# Reshaping a minibinder against a Bacteroides beta-propeller

The target was a six-bladed beta-propeller from Bacteroides, possibly one domain of a larger protein.

Target sequence: MVVCLAVSCTHNKTSLSVGSGVISLSSPQDVIVEMTGETYDKLETILQPVSYVKLSAIPLLSRIKKIQIADERIYLWDMGAGIVCYDMSGELLFQLNARGQGPGEYTDINAFAVNASLHQLVIYDNMKQSLMFYSTEDGRFVKSEKFNKPTPAEIAYWGGYFFYHNRLHRNYQDDVSLHYYLLASKDGITIGKRYFEHENNKEDYPFSPSGHNLYDNNSKLYYCRDFDNIVYQIHEDSVVPRFRINLPNPLPASMIEERPNEMSLLRSGYSLGITDIYEYGGLLFFRFVKDGYIWSCLYNVEESKQVYCTKRIKFLHSSLIDTIDGIYKDCFYSILTPEYLDYAFSENPLEDYPDLFKTYDVEGDNPVIAFYRAVVR

Starting binder, 70 residues: MTSEEFDDLVQEKLQDLLSIVEEGDTVEEKRAFFKKLYPKYTDDEQIVVRYIFRKWGGSELMELLRDVVR

A model of the two together, with the target as the first chain:
Amino acid sequence: MVVCLAVSCTHNKTSLSVGSGVISLSSPQDVIVEMTGETYDKLETILQPVSYVKLSAIPLLSRIKKIQIADERIYLWDMGAGIVCYDMSGELLFQLNARGQGPGEYTDINAFAVNASLHQLVIYDNMKQSLMFYSTEDGRFVKSEKFNKPTPAEIAYWGGYFFYHNRLHRNYQDDVSLHYYLLASKDGITIGKRYFEHENNKEDYPFSPSGHNLYDNNSKLYYCRDFDNIVYQIHEDSVVPRFRINLPNPLPASMIEERPNEMSLLRSGYSLGITDIYEYGGLLFFRFVKDGYIWSCLYNVEESKQVYCTKRIKFLHSSLIDTIDGIYKDCFYSILTPEYLDYAFSENPLEDYPDLFKTYDVEGDNPVIAFYRAVVR
Amino acid sequence: MTSEEFDDLVQEKLQDLLSIVEEGDTVEEKRAFFKKLYPKYTDDEQIVVRYIFRKWGGSELMELLRDVVR
Repeated sequence: MVVCLAVSCTHNKTSLSVGSGVISLSSPQDVIVEMTGETYDKLETILQPVSYVKLSAIPLLSRIKKIQIADERIYLWDMGAGIVCYDMSGELLFQLNARGQGPGEYTDINAFAVNASLHQLVIYDNMKQSLMFYSTEDGRFVKSEKFNKPTPAEIAYWGGYFFYHNRLHRNYQDDVSLHYYLLASKDGITIGKRYFEHENNKEDYPFSPSGHNLYDNNSKLYYCRDFDNIVYQIHEDSVVPRFRINLPNPLPASMIEERPNEMSLLRSGYSLGITDIYEYGGLLFFRFVKDGYIWSCLYNVEESKQVYCTKRIKFLHSSLIDTIDGIYKDCFYSILTPEYLDYAFSENPLEDYPDLFKTYDVEGDNPVIAFYRAVVR
Repeated sequence: MTSEEFDDLVQEKLQDLLSIVEEGDTVEEKRAFFKKLYPKYTDDEQIVVRYIFRKWGGSELMELLRDVVR
């Protein structure tokens, strides 16, 4: 079925074919950043906390792999707890933890997304080579569809389409119509559009510094391939170069062709691609790795100016600011881990914190999601 | 710790964890090395290592090293 739809040689002569998507020829905005050894201490004048959501203590979470907030619900994929859904107060609505071998059961979760408009969520099970669909009402199984061309490394649902980031391996090279890094499907099963043809039909270099290529910024979807410096914005009918991130001492493209080991790259002195891309209201947050250090950047898009590029940010502990982990509506959000909170609470009296933190139990409670709004001037 | 000292310690422990990748030839050897090292960390260092694993434990090796701290 999918193989028949993948016959690209008939693209111009048949009524049904997988079409190449449009990649705009427009020029991206250049973003130039320079590392500093200085502590940045003014983030509190840029971001202000507006709310906190304490996730129900049960089930106990270990590591959140992905959050998607849609239709006033928090869906998260946790390494140990499966897919968990909460309302915006943090009360548990359902837990999907259906590990097993039977119908409606998965052996592992390798990718995840929610289609709120159809009230379904999907996971990819690599061992079953299947998309597994569940109801967002209660997590009940809906259907399974074989999906082995491509094997998605990442899924996002945005703008009425599923987007698949496809890391090409030798096992999938027989279907040339799917030798593309980014694939789009309206129904989640039938590939309708493809972007970024894989050159030379060679397997990708296996190291991914971030492990993430699709960045749901709520009102926007950004895409950046591993080691690419162009951040693309995905639109319903096109993909547009949005930012060219000019990192200090950027990795030469030729070095990936030599397939260096991971440690050689991490100690090379080169900047290793862009990660954690979150933009709203003209504030562009992103990070990169250089010499094994994580550098955090904030760039003002409207003024075309770096705000910071540093390893150190100073703020009052009571502000509870950590990494930017997503966007929902007009807010950036951060996952405040029990370990982070343990550190923060040890430094300051609790009188300035919201009441929910006054009984917080770092051993028994889950992460808190903090929402921040940019300060309007 | 101040927030900038927390950040410094995060970067220091990230370097330490990456250096463990160079210990031994097998995952089991690397885990054995880390298993001897982790109890020697201070309380603050252990908090930071667990924070790192919770925030950035994406690689297969890092996930296996996380198992040592449980």

Every structure here was predicted, and every verdict on binding was computed from those models rather than measured.

## Round 1: S3->I, E4->N and R66->K

We begin with S3->I and E4->N in the binder's first helix, plus R66->K in its tail. Together they were predicted to destabilize the complex severely.

S3 had hydrogen-bonded to the backbone of target I313 and F315. Isoleucine has no hydroxyl for that job, and it settled against target F315, Y340, Y343 and their neighbours. N4 traded the glutamate's contacts with target T39 and R312 for K314, while K66 only grazed target M79. The new packing may not have repaid the lost polar contacts, though no single swap could be blamed. The starting sequence remained the working design.

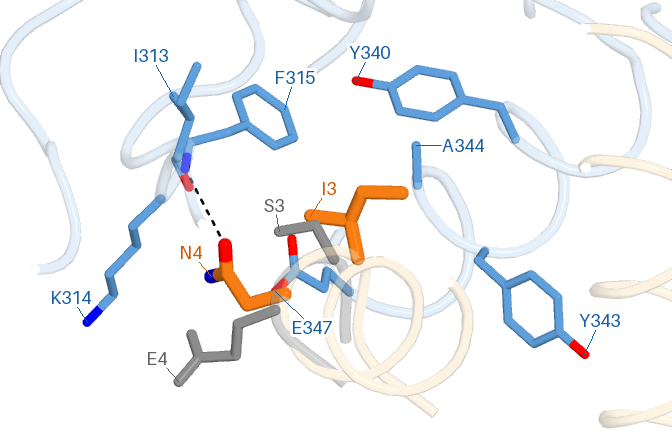
S3->I and E4->N near target I313, K314, F315 and Y343, with the old binder laid onto the new pose, old side chains in gray, new ones in orange and target residues in blue. In every panel, a dashed line is a polar contact in that particular model; the text counts only contacts that most of the models share.

## Round 2: I47->L and K55->R

Next came I47->L and K55->R, both in the third helix. The result was a better predicted binder.

I47 had rested on target E339, and leucine also reached D342 and Y343 along the same helix. R55 kept the lysine's salt bridges to target D322 and D325 and its hydrogen bond to the I335 backbone, but gave up contacts with T323 and T337. Binder Y51 picked up packing against target E339. The gain could have come from broader packing or from arginine's wide, charged tip suiting the aspartates. Both swaps entered the working design.

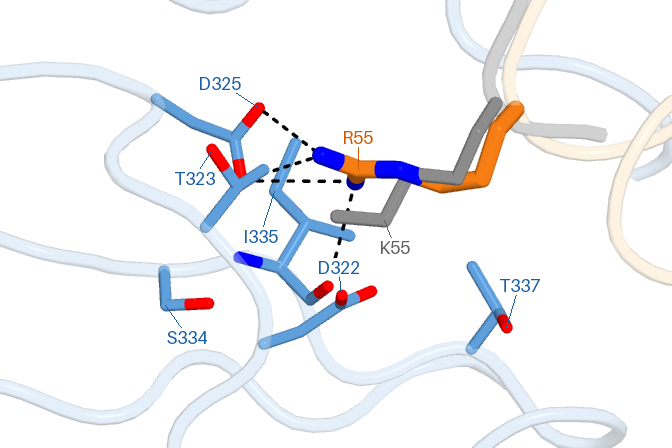
K55->R beside target D322, T323, D325, I335 and T337.

## Round 3: Y51->E and E63->N

With Y51->E in the third helix and E63->N in the fourth, the design became a far poorer predicted binder.

Y51 had hydrogen-bonded to target D322 and lain against E339 and Y340, while binder E63 had formed a salt bridge with target R63. The variant could not be placed reliably, so we can reason only from those old contacts. Glutamate would put negative charge among acidic residues, and asparagine could not keep the salt bridge. Neither swap was kept.

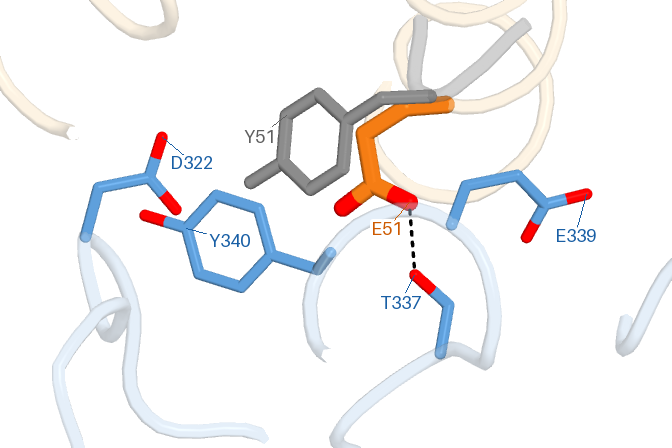
Y51->E with target D322, T337, E339 and Y340.

## Round 4: M1->R and F6->Y

M1->R changed the binder's first residue, and F6->Y its first helix. This pair was predicted to destabilize the complex greatly.

M1 had leaned on target Y343, its backbone bonded to E347, and F6 had nestled against target Y340 and Y343. No dependable binding position emerged afterwards. Perhaps that aromatic patch favored plain nonpolar partners over an added charge or hydroxyl. The working design stayed as it was.

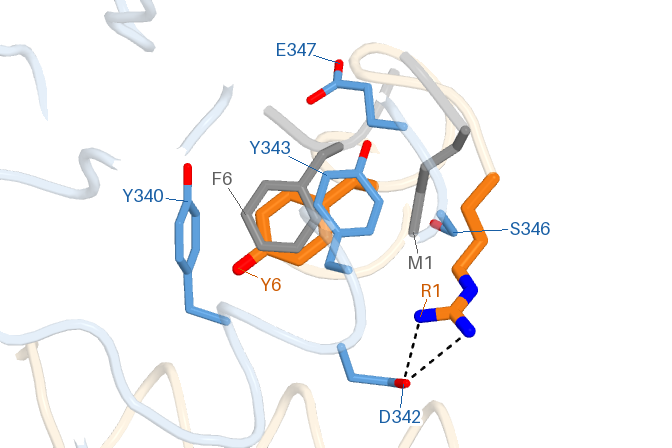
M1->R and F6->Y near target Y340, Y343 and E347.

## Round 5: L47->N and R55->M

Back in the third helix, L47->N and R55->M produced a much poorer predicted binder.

How it would sit on the target was unresolved. Asparagine offered less nonpolar surface than L47 had laid against target E339, D342 and Y343. Methionine, although long, had no charge to pair with target D322 and D325 as R55 had. Either loss could have mattered, and both swaps were dropped.

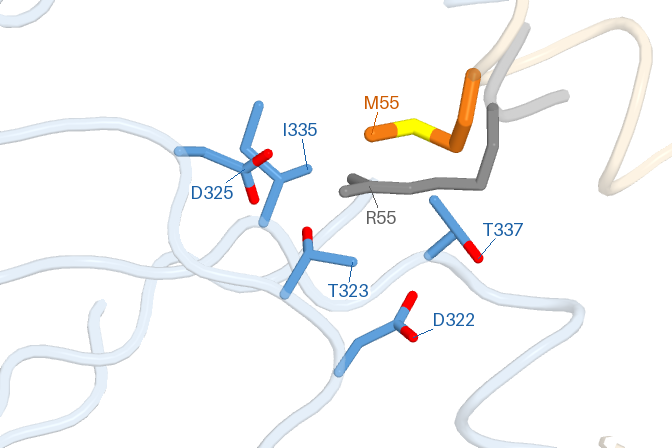
R55->M with target D322, D325 and I335.

## Round 6: Q11->A and Q15->P

Two glutamines in the first helix changed through Q11->A and Q15->P. The predicted effect was to destabilize the complex by a wide margin.

Q11 had hydrogen-bonded to the backbone of target I294, and Q15 to that of D291 and G292. Neither new side chain could do so. The binder shifted, leaving A11 against target G292 and Y293, and P15 against L266 and R267. Proline also tends to disrupt a helix, which may have added to the cost. The glutamines stayed.

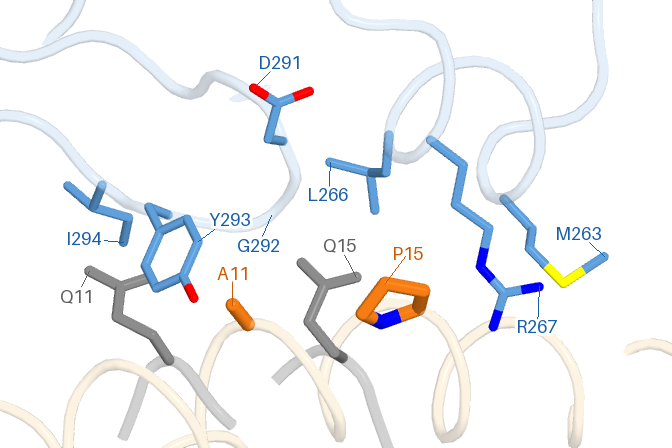
Q11->A and Q15->P near target L266, R267, D291, G292, Y293 and I294.

## Round 7: E4->D, D7->L and Y51->Q

This round combined E4->D and D7->L in the first helix with Y51->Q in the third. Out came a far poorer predicted binder.

Its placement was too uncertain to read. E4 had hydrogen-bonded to target T39, which a shorter aspartate might not reach, and leucine could not reproduce D7's bond to the target I313 backbone. Glutamine could still donate a hydrogen bond to target D322, but lacked the ring that Y51 had set against E339 and Y340. None of the swaps was carried forward.

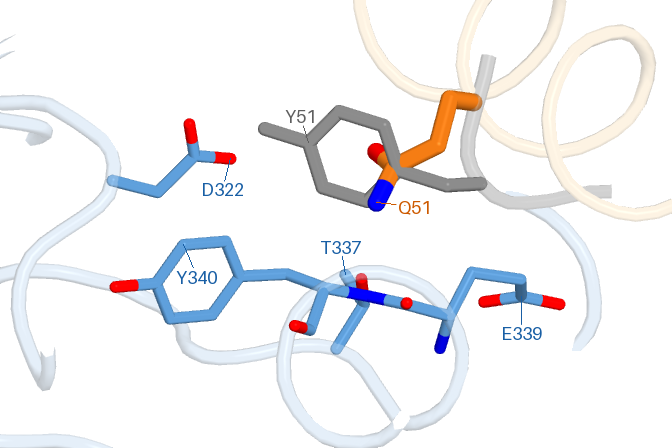
Y51->Q with target D322, T337, E339 and Y340.

## Round 8: D8->N and Y51->F

D8->N in the first helix, paired with Y51->F in the third, was predicted to destabilize the complex sharply.

No trustworthy arrangement of the two proteins was found. Asparagine removed the charge behind D8's salt bridge to target R312. Phenylalanine kept the ring but lost the hydroxyl that had bonded to target D322. Taken with rounds 3 and 7, this suggested that position 51 needed both ring and hydroxyl, although it never changed alone. The working design kept D8 and Y51.

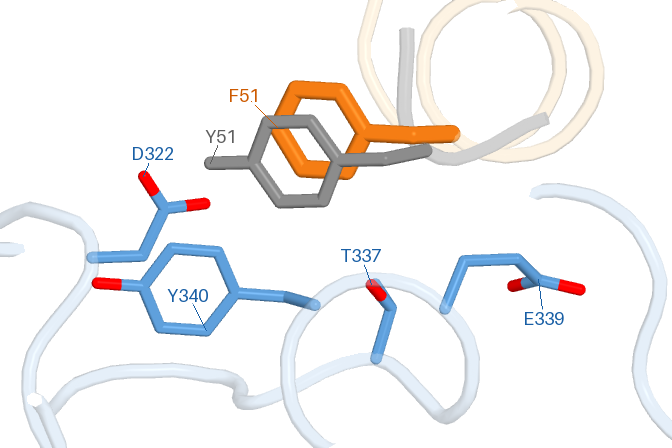
Y51->F with target D322, T337, E339 and Y340.

## Round 9: Q15->F, R54->K and R55->L

Here Q15->F in the first helix joined R54->K and R55->L in the third. The variant was a much poorer predicted binder.

R54 had formed a salt bridge with target E339 while hydrogen-bonding to the backbone of L61 and S62. In the shifted complex, K54 paired with target D322 instead, and L55 left the aspartates for I294. F15 exchanged the glutamine's hydrogen bonds for packing around target M263, L266 and R267. Nonpolar contacts apparently could not replace the polar network, and the swaps were discarded.

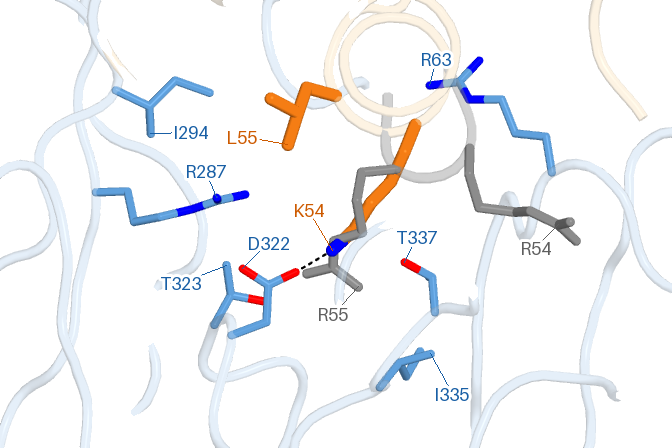
R54->K and R55->L near target I294, D322, I335 and T337.

## Round 10: S19->E, F53->Y and R70->L

S19->E lay in the first helix, F53->Y in the third, and R70->L at the end of the chain. This set was predicted to stabilize the complex.

F53 had only brushed target R63, whereas Y53 packed against S62 and R63 and bonded to R63 through its own backbone. L70 also reached target S62, where the arginine had made no lasting contact. E19, like the serine, stayed at the fringe near target R267. The binder shifted, and S3 exchanged its bonds to target I313 and F315 for one to T39. Fuller coverage of the target's S62 and R63 loop was a plausible reason for the gain, though no swap was isolated. All three joined the working design.

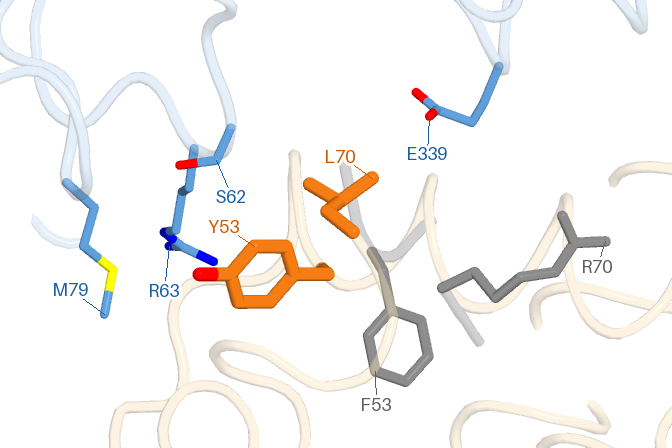
F53->Y and R70->L beside target S62 and R63.

## Round 11: R55->K, G57->F and M62->I

R55->K restored the third helix's original lysine, alongside G57->F in the following loop and M62->I in the fourth helix. These made a poorer predicted binder.

K55 retained the salt bridges to target D322 and D325, and regained T323 and T337 while losing the I335 backbone bond. F57 found target F207, P209 and V289, which the glycine had not, and I62 added target M79 to its contact with R63. Elsewhere, binder F6 lost target Y340, and binder D8 its bond to target Y293. With gains and losses mixed, the contacts did not clearly explain the decline. The working design was unchanged.

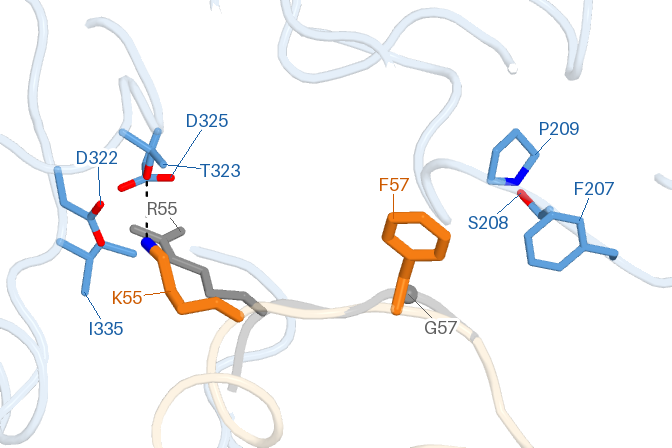
R55->K and G57->F near target F207, P209, D322, D325 and I335.

## Round 12: L18->A and R54->M

For L18->A in the first helix and R54->M in the third, the prediction was a far poorer binder.

The variant's position on the target was left in doubt. Alanine was probably too small to replace L18 against target E262 and L266. Methionine could supply neither R54's salt bridge to target E339 nor its bonds to the L61 and S62 backbone. Both swaps were set aside.

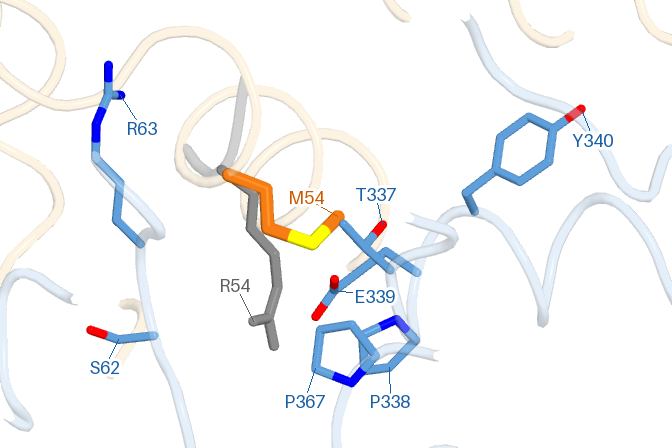
R54->M near target S62, T337, P338 and E339, with the variant laid onto the earlier design's pose.

## Round 13: F6->M and R54->L

F6->M in the first helix and R54->L in the third were predicted to destabilize the complex heavily.

The binder adopted a different orientation. M6 lay against target M263 and R267, in place of Y340 and Y343, while L54 left target E339 for V289, G292 and I294. Lysine, methionine and leucine at position 54 had now all accompanied large losses. That hinted that arginine's ability to make several polar contacts at once mattered, though other swaps were always present. Neither change was adopted.

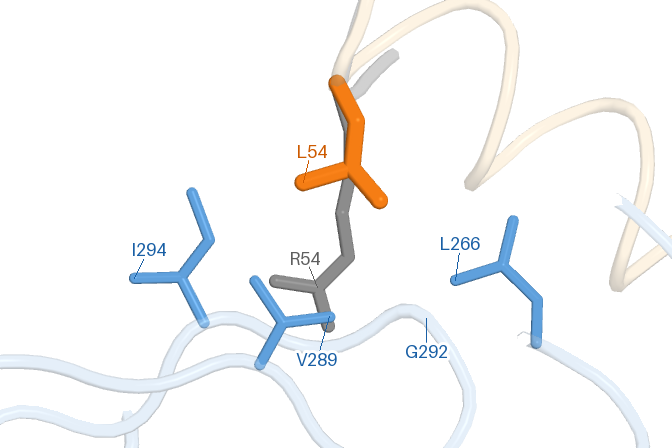
R54->L beside target V289, G292 and I294, with the old binder laid onto the new pose.

## What this target wants from a binder

The best design came from round 10 and carried S19->E, I47->L, F53->Y, K55->R and R70->L. It was a far better predicted binder than the start, with a well-defined modelled interface.

Final sequence: MTSEEFDDLVQEKLQDLLEIVEEGDTVEEKRAFFKKLYPKYTDDEQLVVRYIYRRWGGSELMELLRDVVL

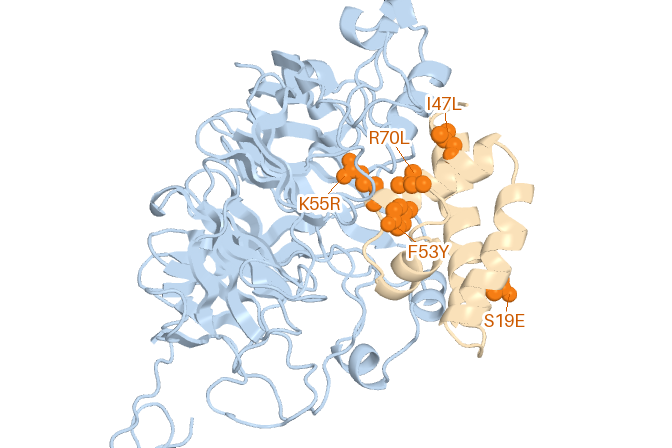
The whole final complex, with the target in pale blue, the binder in pale orange and side chains that differ from the start as orange spheres.

Because swaps always came in groups, the lessons for individual positions remain inferences. The predictions favored a third helix with positive charge facing the target's acidic residues: arginine at 54 for E339 and the L61 and S62 backbone, and arginine at 55 for D322 and D325, where lysine also made the salt bridges. Beside them, they favored tyrosine at 51, offering a hydroxyl to target D322 and a ring to Y340, and leucine at 47 against target E339 and D342. Binder Y53 and L70 covered the target loop around S62.

In the first helix, the predictions favored nonpolar F6 against target Y340 and Y343, and L18 against target E262 and L266. Between them, polar D7, D8 and Q11 served target R312, Y293 and D291. The changes to avoid, by these predictions, were removing the charge at 54 or 55, stripping the ring or hydroxyl from 51, putting proline in the first helix, and trading hydrogen bonds or salt bridges for nonpolar bulk.